Design review of a minibinder against phytanoyl-CoA dioxygenase

This site on phytanoyl-CoA dioxygenase (PhyH) from Actinomycetes poses a mixed chemical problem. Arginines, aspartates and glutamines lie among aromatic and aliphatic side chains, spread over helices, strands and loops. A binder has to cover the nonpolar surface while compensating the polar groups for the water it displaces.

Target sequence: MKHPVLAKVPAVTARIADSVRRVADNDERYEAGAVVPDGEWIKIDFSELPLSACGRLHSEAIEFVRAPAGLNEACAYIKDTFPTGGPDQIRQWWSSDDTLQSVRQLARQNVSPLGDGAFLAIRLDAPGQLTTTERRPSGKRLGLHVDNWDQMPMRARAASRRRLTVNLGPGSRALLFASPSACDICRSLGRPDEHLPHTDDVRAFVANGGRLRCYSVLLEPGQAYVAPTELLVHDGSTLDARLPSIVAYWLGNWPVGVLEPA

Starting binder sequence: MEKIKRLMKEVEPKYIKAIQEMIKENFDFIKKMDDQPPQVNDALIEKFLAENPVDNKTASRISKLFEELFFLAVENPELFFKLAG

All structures and binding outcomes here are computed rather than measured. The binder has 85 residues, and every target residue mentioned is numbered above that. Each mutant is compared with its parent, the best design so far.

V40F+A43F changes helix 3 of the binder, where V40 rests against target W149 and A43 touches both W149 and L120. The mutant shows a gain in predicted affinity and becomes the parent. Both phenylalanines keep those partners, and the backbone hydrogen bond from position 43 to L120 survives. The larger rings probably cover this hydrophobic patch more fully, though neither substitution can be credited alone.

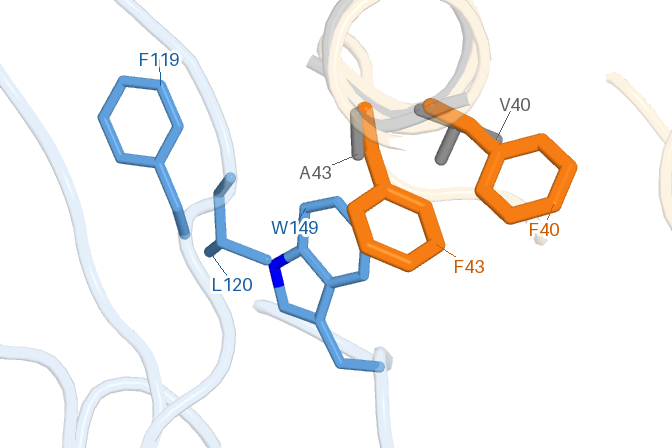
V40F+A43F beside target F119, L120 and W149, with old side chains in gray, new ones in orange and target residues in blue. Dashes in these pictures mark polar contacts in a single prediction; a bond that most other predictions lack is treated as absent in the text.

D35T+E46Y replaces two binder acids. D35, in a loop, hydrogen-bonds to target H198, while E46, on helix 3, lies against F119 and forms salt bridges with R104 and R108. Predicted binding is severely impaired, and the parent stays. The mutant cannot be placed reliably on the target, so its contacts are unknown, but lost charge pairing is a plausible cause.

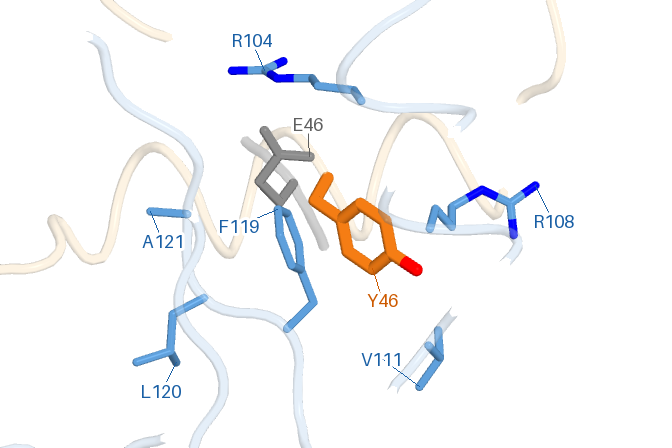
E46Y with target R104, R108, V111, F119, L120 and A121.

F29A+D34G trims binder F29, which touches target Q151 from helix 2, and loop residue D34, whose backbone bonds to H198. This pair is predicted to lower affinity and is set aside. A29 makes no lasting contact and G34 only grazes R135. The missing ring or a more flexible loop could be responsible.

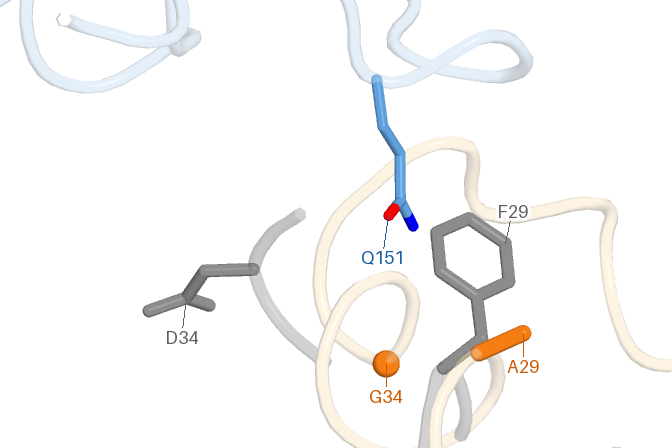
F29A+D34G near target Q151, with the old binder overlaid on the new pose.

F43Y adds a hydroxyl to the binder ring that meets target L120 and W149. The modelled complex suggests essentially unchanged binding, so the parent keeps F43. Tyrosine makes the same contacts, and its hydroxyl appears to find no target partner.

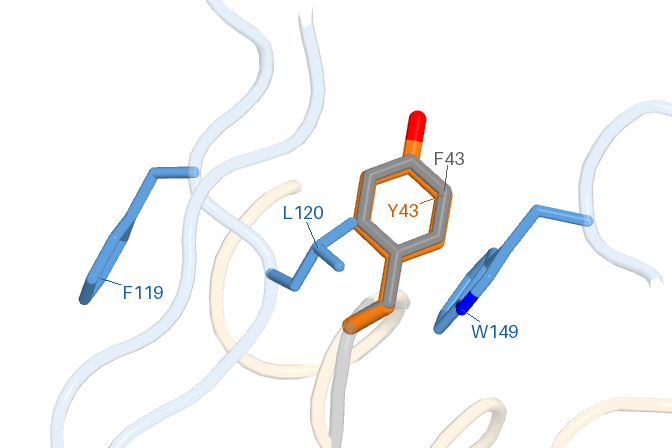
F43Y beside target F119, L120 and W149.

D34Q+E46Y alters the binder loop where it bonds to target H198, along with the glutamate paired with R104 and R108. Computed affinity falls sharply, and neither substitution is kept. Q34 scarcely reaches R135. Y46 lies against R108, F119, A121 and I122 and makes a backbone hydrogen bond to R108, but the salt bridges are gone. Aromatic packing seems a poor exchange for charge pairing here, although both E46Y mutants also carry a loop substitution.

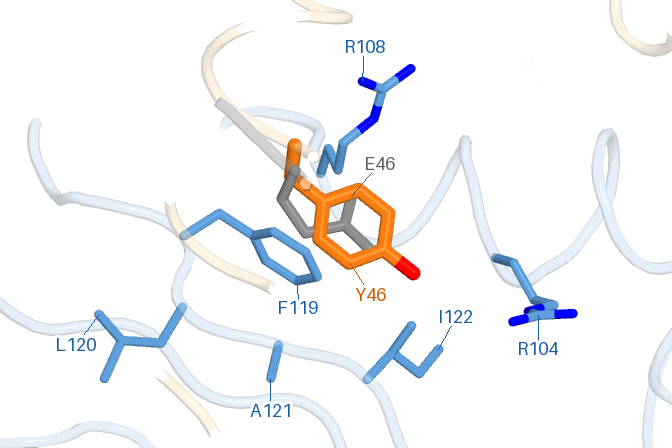
E46Y among target R104, R108, F119, L120, A121 and I122.

Q36V+E46D replaces a binder loop glutamine that skims target R135 and shortens the acid bridging R104 and R108. The result is a loss of predicted affinity, and the parent stands. V36 remains marginal, while D46 keeps R108 and F119 but loses R104. Aspartate may be too short to serve both arginines, though a cost from the valine cannot be excluded.

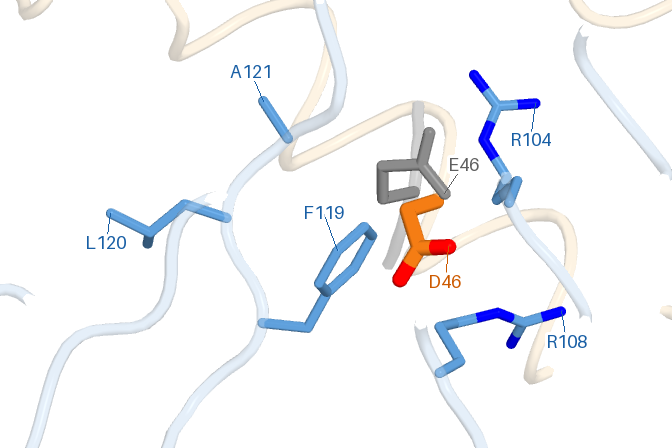
E46D with target R104, R108, F119, L120 and A121.

S60K replaces a serine on binder helix 4 that hydrogen-bonds to target D97. Modelled binding is impaired, so serine stays. K60 forms a salt bridge with D97 and a hydrogen bond to the S95 backbone, contacts that do not explain the loss. The cost of desolvating and ordering a long side chain may outweigh them.

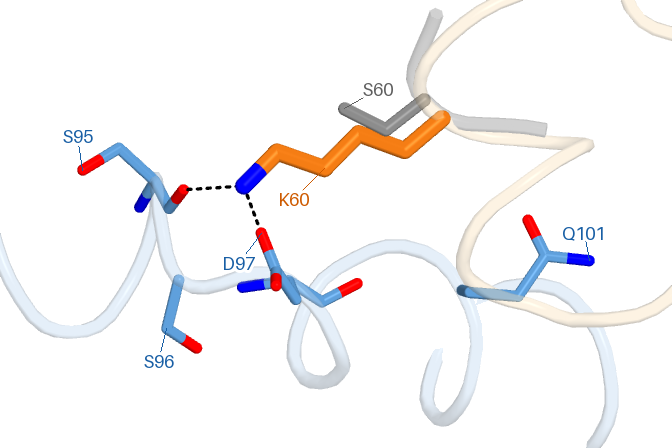
S60K near target S95, S96, D97 and Q101.

F29Y+F43Y adds hydroxyls to the binder ring on target Q151 and the one on L120 and W149. The pair is predicted to roughly preserve affinity and is not carried forward. Both rings keep their partners, and Y29 adds hydrogen bonds to the backbone of N148 and W149, while binder D34 loses its bond to H198. The new bonds may simply offset that loss or replace bonds to water.

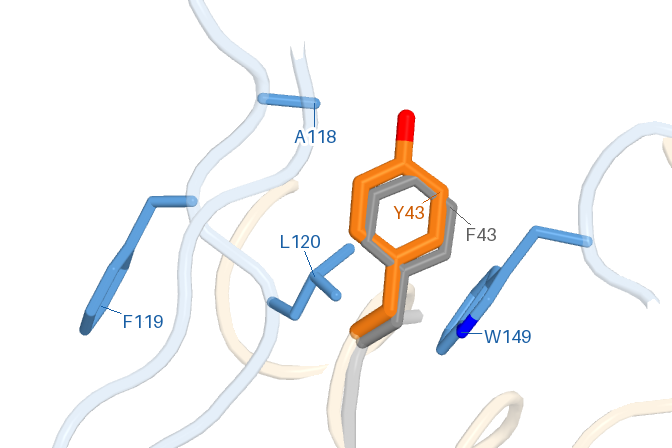
F43Y with target A118, F119, L120 and W149.

F43W enlarges the binder ring lying on target L120 and W149. The modelled complex points to looser binding, and F43 is retained. W43 keeps the same partners, while elsewhere binder N56 loses its hydrogen bond to target D98. Since tyrosine is tolerated, the broader indole may be just bulky enough to shift how the binder sits.

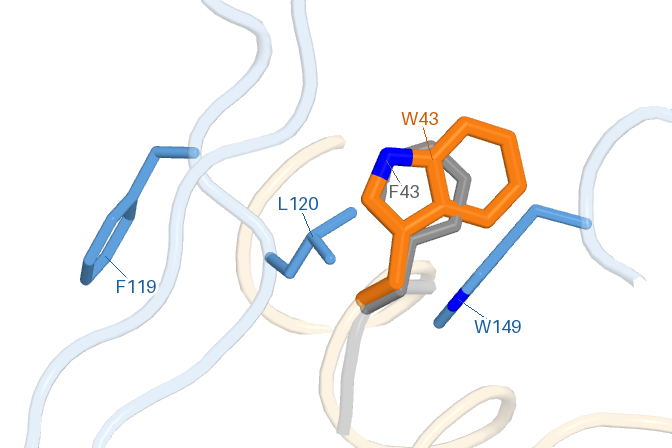
F43W beside target F119, L120 and W149.

D42I+E67Q neutralizes the binder acids that pair with target R136 from helices 3 and 4; D42 also touches A121. Predicted affinity drops steeply, and the parent is unchanged. No dependable bound arrangement emerges. R136 probably needs a countercharge, but the contributions of the two substitutions cannot be separated.

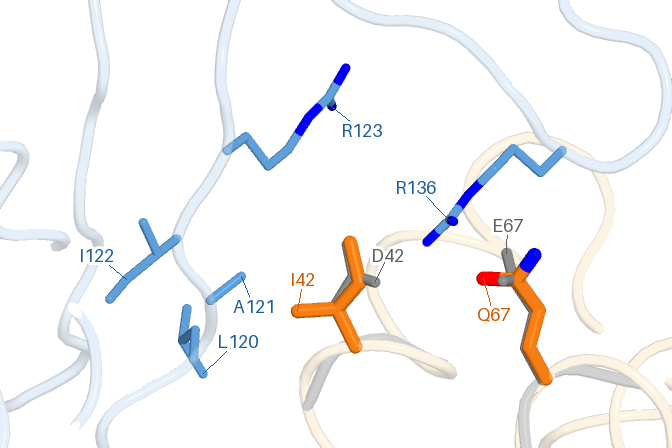
D42I+E67Q overlaid on the parent's pose, with target L120, A121, I122, R123 and R136.

P38S replaces a proline near the start of binder helix 3 that contacts target T133 and L142. It brings a gain in predicted affinity, and this mutant becomes the parent. S38 sits against R136 and hydrogen-bonds with it, including to its backbone, while binder F29 and M33 gain contact with W149. Serine offers a hydroxyl and a backbone NH that proline lacks, which likely suits this polar target loop.

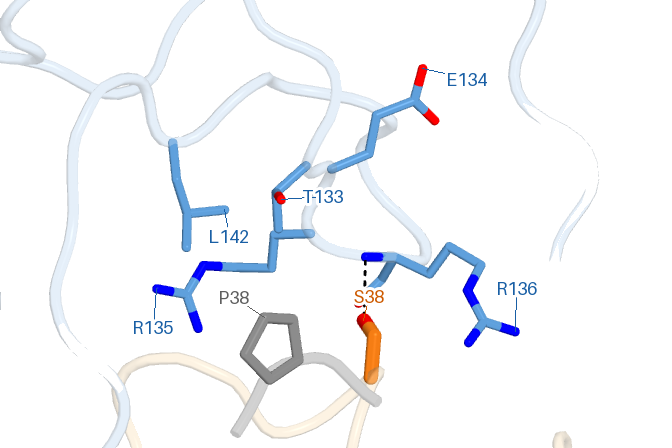
P38S with target T133, E134, R135, R136 and L142.

E10Q removes a charge from binder helix 1, at a position with no persistent target contact. Computed binding is about preserved, and the substitution is not adopted. Q10 also stays clear of the target, which presumably explains the indifference.

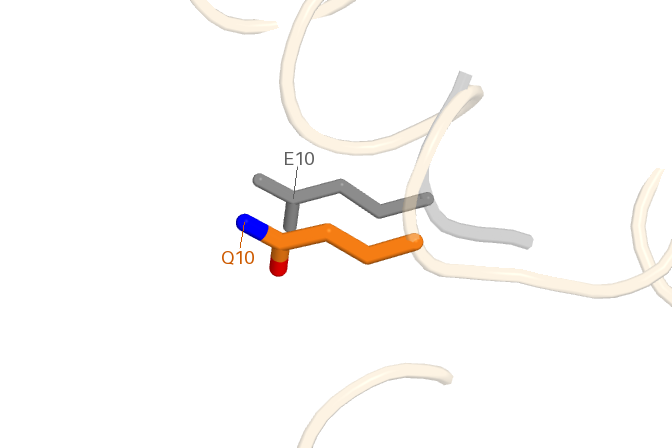
E10Q, with no target residue near enough to be drawn.

S60N puts an amide in place of the binder serine, which in this parent only brushes target D97. The substitution is predicted to be roughly neutral for affinity, so the parent stays. N60 hydrogen-bonds to D97 and Q101. As with lysine, added polar contacts bring no benefit here, perhaps because water already satisfies these groups.

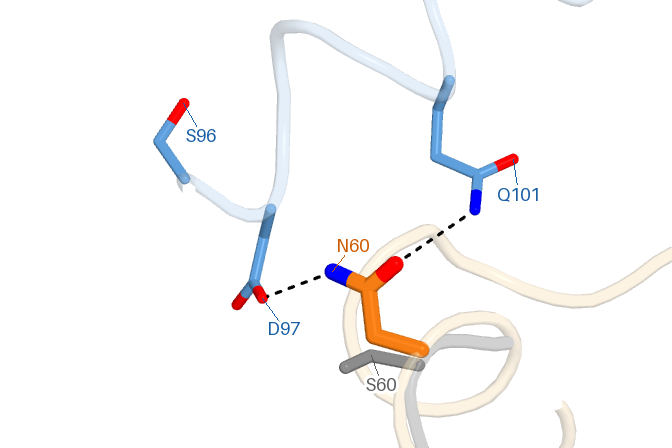
S60N near target S96, D97 and Q101.

E67R reverses the charge of a binder glutamate that lies against target R136 in a salt bridge. The modelled complex indicates much weaker binding, and E67 is kept. R67 places a positive charge close to R136, and binder S38 loses its backbone hydrogen bond to that arginine. Repulsion in place of attraction is the likely cause.

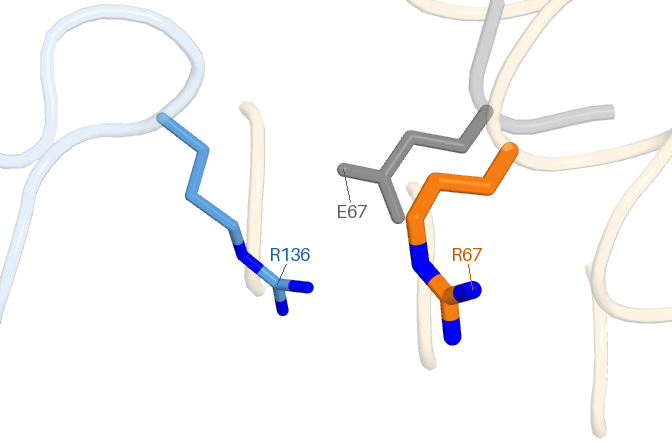
E67R beside target R136.

P37H+F71W changes the proline that opens binder helix 3, in glancing contact with target R135, and a helix 4 phenylalanine resting on R136 and P137. Predicted affinity decreases greatly, and the pair is dropped. H37 has no stable contact and W71 keeps the old partners, while binder F29 and M33 leave W149 and K32 leaves Q151. An altered helix start or the larger ring may displace that edge of the interface.

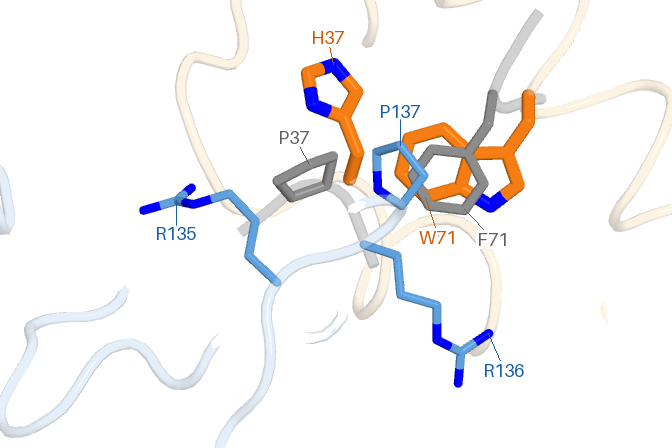
P37H+F71W with target R135, R136 and P137.

The best design is P38S+V40F+A43F. It has a confidently modelled interface and is predicted to bind far better than the starting design.

Final binder sequence: MEKIKRLMKEVEPKYIKAIQEMIKENFDFIKKMDDQPSQFNDFLIEKFLAENPVDNKTASRISKLFEELFFLAVENPELFFKLAG

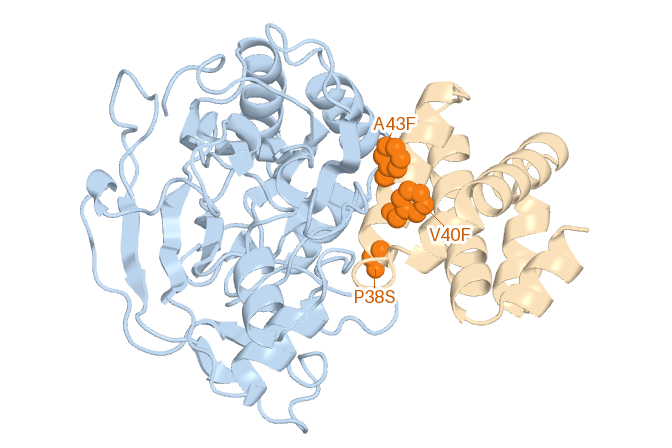
The whole final complex, with the target in pale blue, the binder in pale orange and side chains that differ from the start as orange spheres.

The predictions favor a binder that combines aromatic packing with acids facing the target's arginines. Phenylalanines at binder positions 40 and 43 together cover target W149 and L120, with F29 and M33 also on W149. Position 43 accepts tyrosine but fares worse with tryptophan. Target R136 is best served by D42 and E67, with a small hydrogen-bonding serine at 38 and F71 alongside. Glutamate at 46 reaches both R104 and R108, although the case for it rests on double mutants.

The predictions argue against a positive charge at 67, neutralizing 42 and 67 together, and the pairs F29A+D34G and P37H+F71W. Extra polar contacts from position 60 earn nothing, and lysine there is a liability, so a new hydrogen bond or salt bridge is not by itself a reason to expect tighter binding.